# Reading a Nanobody Interface on a Tetratricopeptide Repeat Protein

The target is a tetratricopeptide repeat protein from Actinomycetes; the sequence shown may be one domain of it.

Target sequence: MQEYERAVLFYEARDYAGAARILRPLVDAEPRKLGTRLLLARAYYHSAQLGRAEAELRAVLEQDPAEAYAHLVLGRTLERQNRPVEAIRHLRLAEAMTGGGARE

Starting nanobody: QVQLVESGGGLVQPGGSLRLSCAASGFLLRYAYNSWVRQAPGEGFEWVSSINMDSDTEDGDSAKGRFTTSRDDAKNTLYLQMSNLQPEDTGVYYCATRQLDLLGPPIKSWGQGTQVTVSS

Here is the predicted structure of the unmutated complex.
């Protein structure tokens, strides 16, 4: 938990690569903690490590296919990878799961 | 509009218990890093506890063994269960959230606080 808060501080400071370096060992130690993995994916997304972001988001969705925020972030990751046909499927799932609260 | 409303404070005798609530609107607490913070009269702010999406908690020294932080995602509400309260726990208790937004800067929000008074 102390390392998790340190990663949050790095994330808030927009040191996303630094946040990811802190989060990676936490995810490796407890791979079923979806919240930690989702934050790691977001840190990868913001530091332009899009392949790594995609891998983590798919791991979240393998464990919880109904995690709307993971679909949203995955859709945005795929858009940045120039994969709009696949991206729209996830973005529409995120919208359907939240009643339109998740924005594209 | 983001809003945080604390409740559940009041007057309690030493050794007593209280459950504080923080109801959030305008965002989902589930995806935020949420904390309880308190301020005793004439003092600065003291961190009490934090909880993440996985419901992992970290407690400050004053909270260990006596206070429990939890979250109800269906009600979008953060809780602080306090036990064995002592006069030193008197103060205003705030919930503070750190929304780690996807595209924008992180957003920090605070409630208006709820008064806890521990006295005979």
């Amino acid at each position: 938990m102390q390392e998790y808060e340190r990663a949050v501080l790095f994330y808030e400071a927009r040191d996303y690569a630094g946040a990811a370096r802190i989060l990676r060992p936490l995810v490796d130690a407890e791979p079923r903690k979806l919240g930690t993995r989702l934050l790691l994916a977001r840190a990868y997304y913001h530091s332009a490590q899009l392949g790594r972001a995609e891998a983590e988001l798919r791991a979240v969705l393998e464990q919880d296919p109904a995690e709307a925020y993971a679909h949203l972030v995955l859709g945005r990751t795929l858009e940045r990878q120039n994969r709009p046909v696949e991206a729209i499927r996830h973005l529409r799932l995120a919208e359907a799961m939240t009643g339109g609260g998740a924005r594209e | 509009q983001v809003q945080l409303v604390e409740s559940g404070g009041g007057l309690v005798q030493p050794g007593g218990s209280l459950r504080l609530s923080c109801a959030a609107s305008g965002f989902l607490l589930r995806y935020a890093y949420n904390s309880w913070v308190r301020q005793a009269p004439g003092e600065g702010f003291e961190w009490v506890s934090s909880i993440n999406m996985d419901s992992d908690t970290e407690d400050g020294d004053s909270a260990k063994g006596r206070f429990t932080t939890s979250r109800d995602d269906a009600k979008n509400t953060l809780y602080l269960q306090m036990s064995n309260l002592q006069p030193e726990d008197t103060g205003v208790y705030y919930c503070a959230t750190r929304q780690l937004d996807l595209l924008g800067p992180p957003i920090k929000s605070w409630g208006q606080g709820t008064q806890v008074t521990v006295s005979s």

All structures and binding effects described here are computed predictions, not laboratory results. Numbering simply runs along each chain as shown, not by an antibody scheme.

## The CDR3 loop and the tip of CDR2

What happens to the starting design, the first running best, when two CDR3 residues become aromatic together, as R98Y + L100W? The variant scores far below it, so neither mutation is kept. R98 forms salt bridges with the target's E5 and E12, while L100 rests against V8, Y11, E12 and L39, and its backbone hydrogen-bonds to R42. The model cannot place either new side chain reliably. The bulk of W100 may be hard to fit where a leucine sat, but with both positions changed, the blame cannot be divided.

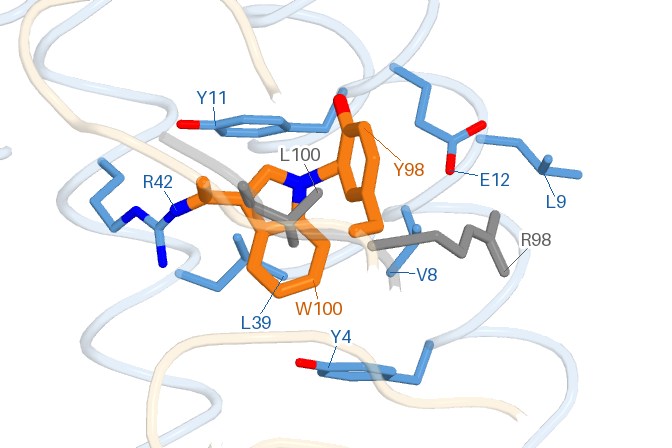
Close-up of R98Y + L100W near target residues Y11, E12 and L39, with the old side chains gray, the new ones orange and the target's residues blue. In every panel, a dashed line is a polar contact in that particular model; a bond that most other predictions lack is treated as absent in the text.

Could CDR2 take a greasier residue beside a more polar one, as N52I + M53Q? This pair is computed to be strongly unfavorable, and the running best stands. N52 touches the target's M1 and Y4, and M53 lies against G35 and L38. Neither replacement settles into a dependable position. A polar glutamine probably suits L38 less well than methionine does, though the pair does not show which mutation matters more.

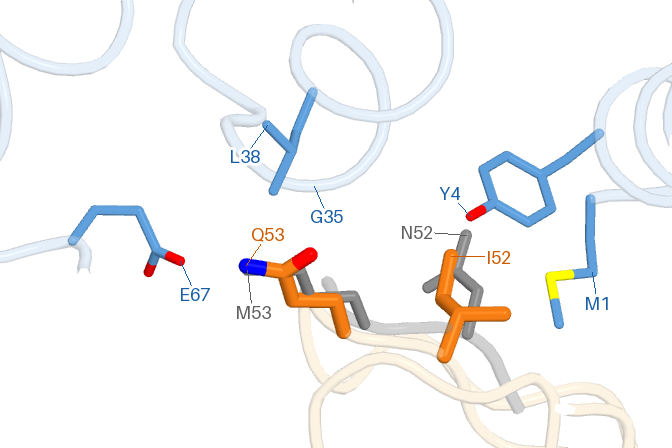
Close-up of N52I + M53Q near target residues M1, Y4, G35 and L38.

Late in CDR3, how would an acidic side chain do in place of a proline, as P106E? The variant scores below the running best and is set aside. P106 sits against the target's E12, and the modelled position of E106 is uncertain. The likely problem is charge: the mutation brings a negative group towards a residue that is already negative.

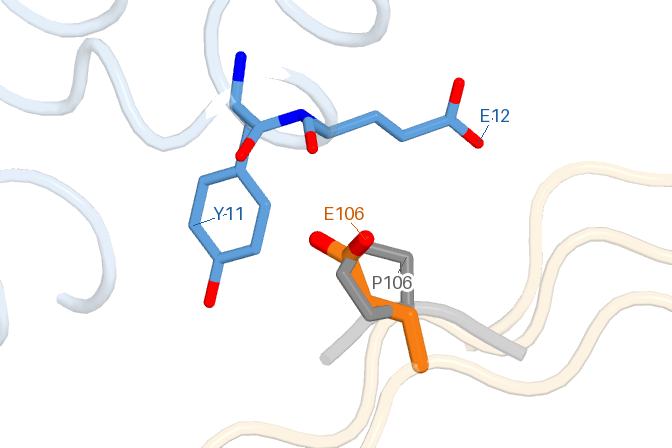
Close-up of P106E near target residues Y11 and E12.

## CDR2 acid, CDR3 neighbors

D54 in CDR2 can be lengthened by one carbon without losing its charge. Is D54E a safe swap? It scores far below the running best, which keeps its aspartate. The D54 side chain hydrogen-bonds to the target's backbone at L34, G35 and T36 and to T36 itself, and it also touches K33 and G35. E54 has no reliable modelled position. Since the charge is unchanged, the extra length is the natural suspect: a longer acid may not fit this set of hydrogen bonds.

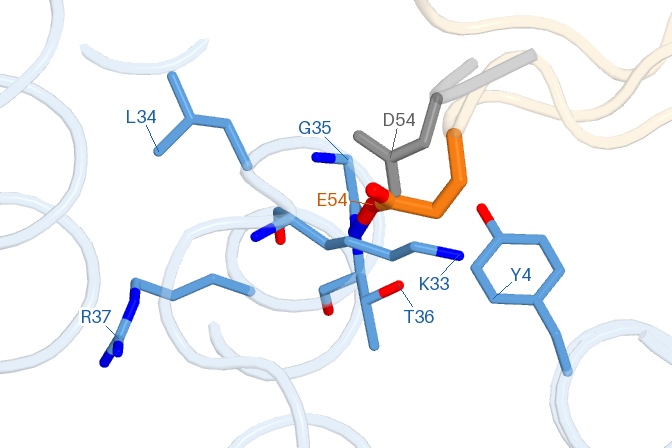
Close-up of D54E near target residues K33, L34, G35 and T36.

What if one mutation removes a CDR2 side chain while another enlarges a CDR3 one, as N52G + L103F? The combination is computed to be far less favorable than the running best, and neither change goes forward. N52 contacts the target's M1 and Y4, and L103 leans on Y45. The model is unsure where either replacement sits. Glycine has no side chain with which to keep N52's contacts, but how much of the drop comes from F103 remains open.

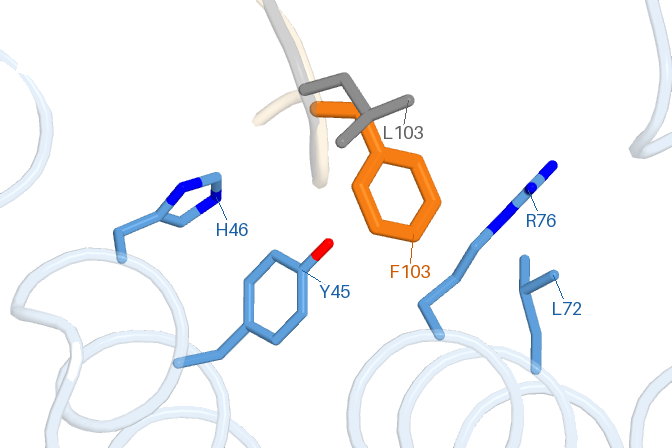
Close-up of the L103F part of N52G + L103F, near target residues Y45, H46, L72 and R76.

K108 lies near the end of CDR3. Does K108Y, which trades a positive charge for an aromatic ring, help? No: the variant scores far below the running best, and lysine stays. K108 only grazes the target's E12, and Y108 cannot be placed with confidence. Losing a positive charge near an acid is a plausible cost, yet so slight a contact does not account for so large a drop.

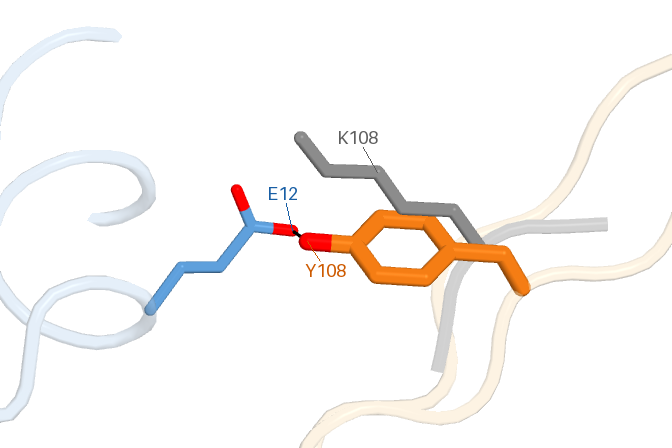
Close-up of K108Y near target residue E12.

## The CDR3 leucines

L100 can be changed on its own, to a ring smaller than tryptophan's. How does L100F fare? It scores below the running best, so the leucine remains. F100 keeps L100's contacts with the target's V8, Y11 and E12 and the backbone hydrogen bond to R42, but loses the one with L39. Elsewhere, L103 gains a contact with R76. The ring may simply fit this surroundings less well than the smaller leucine.

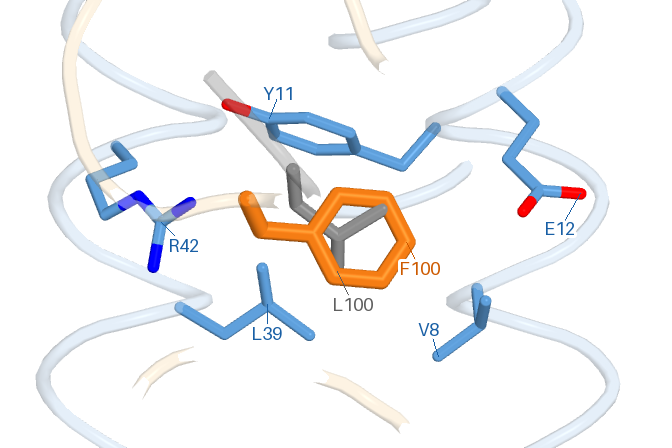
Close-up of L100F near target residues V8, Y11, E12, L39 and R42.

Does the shape of a greasy side chain matter two positions along, in L102I? Hardly: the variant scores level with the running best and is not carried forward. L102 touches the target's Y45, V73 and R76; I102 keeps V73 but exchanges the other two for R42 and Y69. The backbone hydrogen bond to H46 survives. L103 gains R76, while E58 loses its hydrogen bond to the backbone of Q2. Leucine and isoleucine are equally greasy and equal in size, which fits the even result.

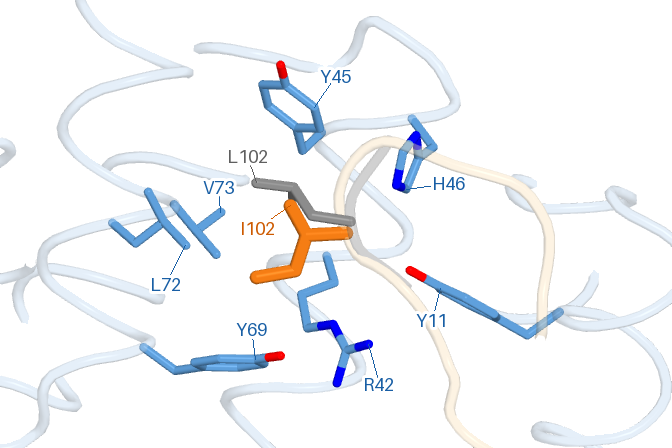
Close-up of L102I near target residues R42, Y45, H46, Y69 and V73.

## Inside CDR2

I51 can lose a single carbon. Is I51V too small a change to notice? It is computed to be unfavorable, and the running best keeps isoleucine. I51 makes only marginal contact with the target's M1, and V51 makes none that lasts. The backbone hydrogen bond from L102 to H46 also disappears. The shorter side chain may reach M1 less well, but the direct contacts are too thin to explain the result fully.

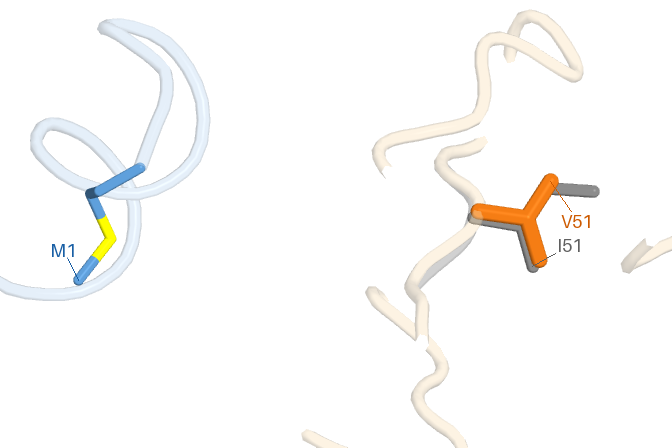
Close-up of I51V near target residue M1.

D54 can also keep its length and lose its charge. Does D54N hold on? It scores far below the running best, so aspartate stays again. D54's hydrogen bonds to T36 and to the backbone of L34, G35 and T36 are as before, and N54 finds no dependable position among them. Asparagine is nearly the same size, so the missing negative charge, close to the target's K33, is the likelier cause. Read with D54E, this suggests that both charge and length count here.

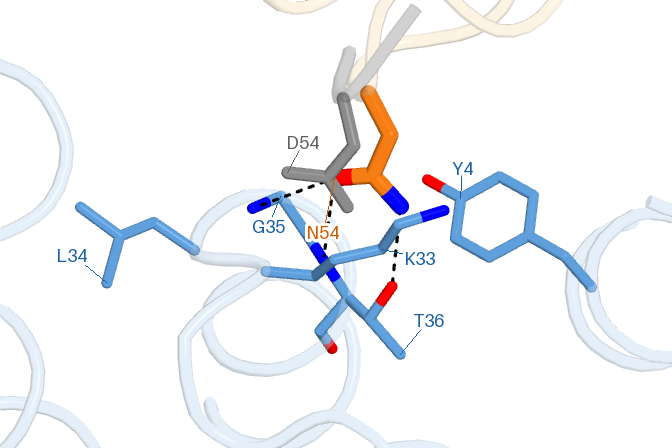
Close-up of D54N near target residues K33, L34, G35 and T36.

## From the middle of CDR3 to the edge of CDR2

What if an acid in CDR3 becomes aromatic while its neighbor gets smaller, as D101F + L102V? The variant scores above the running best and replaces it, with both mutations carried forward. D101 only skims the target's Y11, R42, H46 and Y69, whereas F101 lies against L38, L39 and Y69. V102 gives up L102's contacts with Y45, V73 and R76, and its backbone hydrogen bond moves from H46 to R42. P106 gains Y11; L100 loses E12 and its bond to R42. A greasy ring should suit two leucines and a tyrosine better than an acid does, but the gain belongs to the pair.

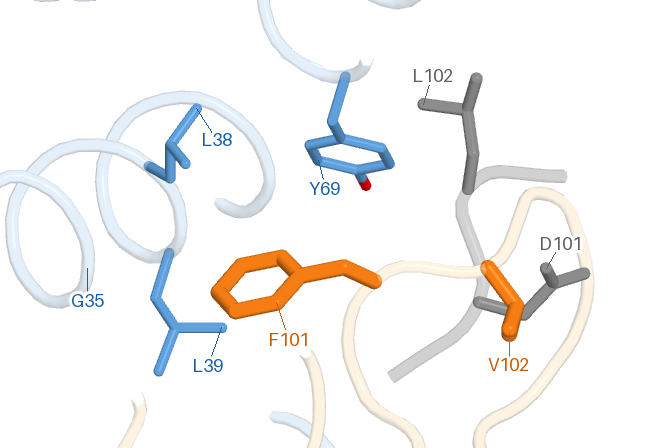
Close-up of D101F + L102V near target residues G35, L38, L39 and Y69, with the old binder laid onto the new pose.

E58, at the far end of CDR2, can be exchanged for a neutral ring. Does E58Y improve matters? Yes, it is computed to be favorable and becomes the running best. E58 touches the target's M1 and Q2 and hydrogen-bonds to the backbone of Q2, but in the starting design it also sits close to E5, another acid. Y58 contacts Q2, Y4 and E5 instead, while Y33 and N52 each lose M1. The likely benefit is relief from like charges, along with aromatic contact with Y4.

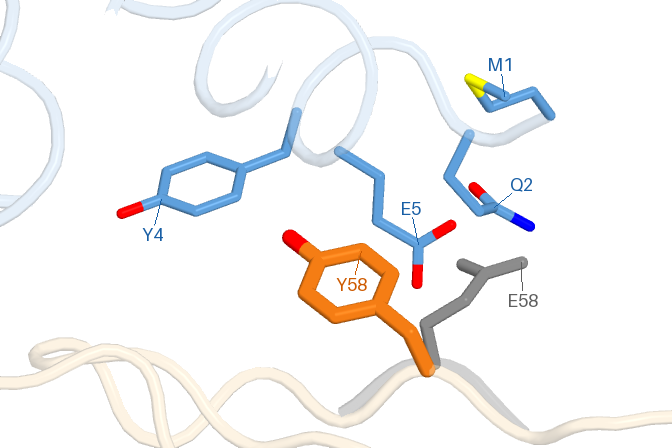
Close-up of E58Y near target residues M1, Q2, Y4 and E5.

R98 now holds a salt bridge with the target's E12. Can it be given up for a greasy side chain, as R98L? Perhaps surprisingly, the variant scores above the running best and takes its place. L98 still lies against E12, and K108 now forms a salt bridge with that same acid. L100 gains Y11 but loses V8, Y33 loses a hydrogen bond to E5, and D56 loses a contact with K33. One reading is that K108 takes over the charge pairing, so arginine is no longer needed for it.

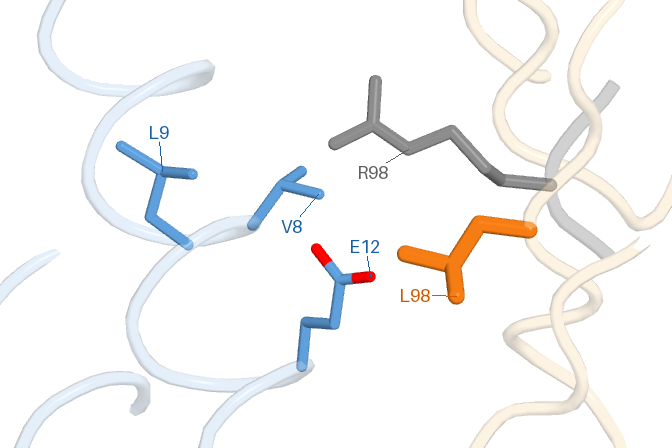
Close-up of R98L near target residues V8, L9 and E12.

## CDR2, CDR1 and CDR3 revisited

D56 in CDR2 forms a salt bridge with the target's K33. Would a tyrosine serve better, as D56Y? It scores below the running best, and the aspartate stays. Y56 touches both E30 and K33 and hydrogen-bonds to E30, so it gains contacts while losing the salt bridge. L103's backbone hydrogen bond to R42 goes too. A neutral ring probably makes a poorer partner for lysine than an acid does.

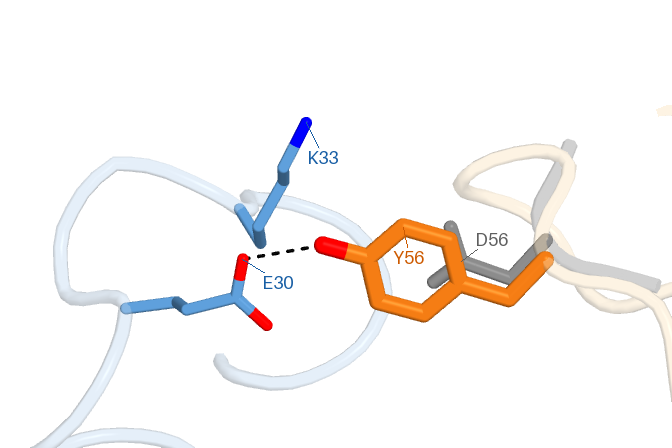
Close-up of D56Y near target residues E30 and K33.

In CDR1, can the aromatic Y33 shrink to a polar amide, as Y33N? This variant is computed to be unfavorable, so tyrosine is retained. Y33 lies against the target's Y4 and V8; N33 leaves both and hydrogen-bonds to E5. The new bond apparently does not repay the lost contact, as might be expected where a small polar group replaces a ring beside a tyrosine and a valine.

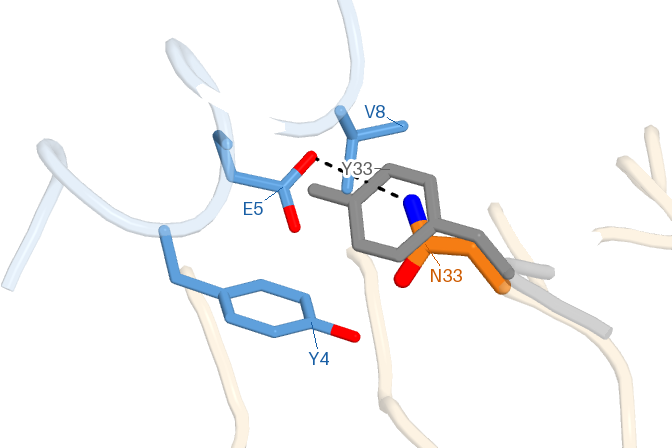
Close-up of Y33N near target residues Y4, E5 and V8.

L100F has been tried before, on the starting design. Does it do any better now that Y58, L98, F101 and V102 surround it? This time it scores above the running best and is carried forward. F100 keeps L100's contacts with the target's Y11 and L39 and adds R42, though the backbone hydrogen bond to Y11 is lost. F101 leaves L38, L39 and Y69, instead touching E104 and hydrogen-bonding through its backbone to H46; V102 gains Y45. In the earlier test the ring lost L39, and here it keeps it, which may be why the outcome differs. Which of the earlier mutations makes room is not known.

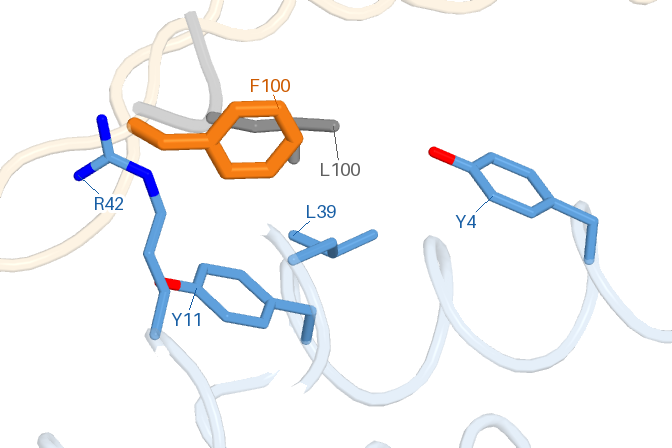
Close-up of L100F near target residues Y4, Y11, L39 and R42.

The overall best is therefore the last running best, which combines E58Y, R98L, L100F, D101F and L102V. It is predicted to score far above the starting design.

Final design: QVQLVESGGGLVQPGGSLRLSCAASGFLLRYAYNSWVRQAPGEGFEWVSSINMDSDTYDGDSAKGRFTTSRDDAKNTLYLQMSNLQPEDTGVYYCATLQFFVLGPPIKSWGQGTQVTVSS

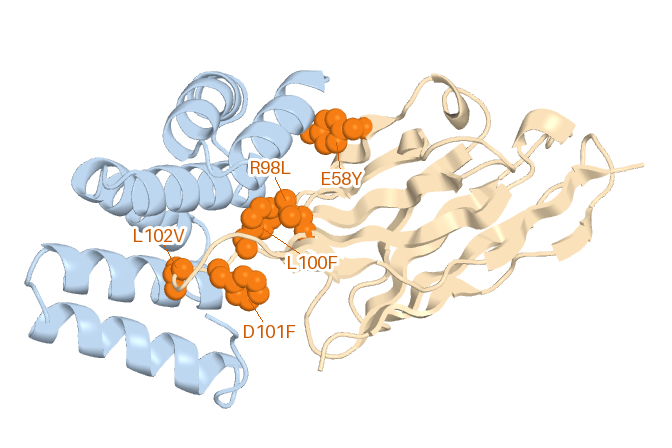
The whole final complex, with the target pale blue, the binder pale orange and the side chains that differ from the start shown as orange spheres.

## What this target wants from a binder

The predictions favor a nanobody that matches acids to the target's lysine and greasy or aromatic side chains to its helices. In CDR2, position 54 calls for aspartate exactly: a longer acid and a neutral amide both score far lower. Position 56 also favors aspartate, facing K33. Position 58, near E5, does better with tyrosine than with an acid.

In CDR1, Y33 should stay aromatic against Y4 and V8. In CDR3, a greasy residue at 98 is favored once K108 can pair with E12, and K108 itself looks worth keeping. Phenylalanine at 100 depends on its surroundings, helping only after the neighboring changes. F101 and V102 are favored as a pair, with their separate shares unknown.

The predictions advise against adding negative charge near E12, as at position 106, and against trimming I51. Changes at N52, M53 and L103 were unfavorable only in combinations, so caution there is reasonable but unproven.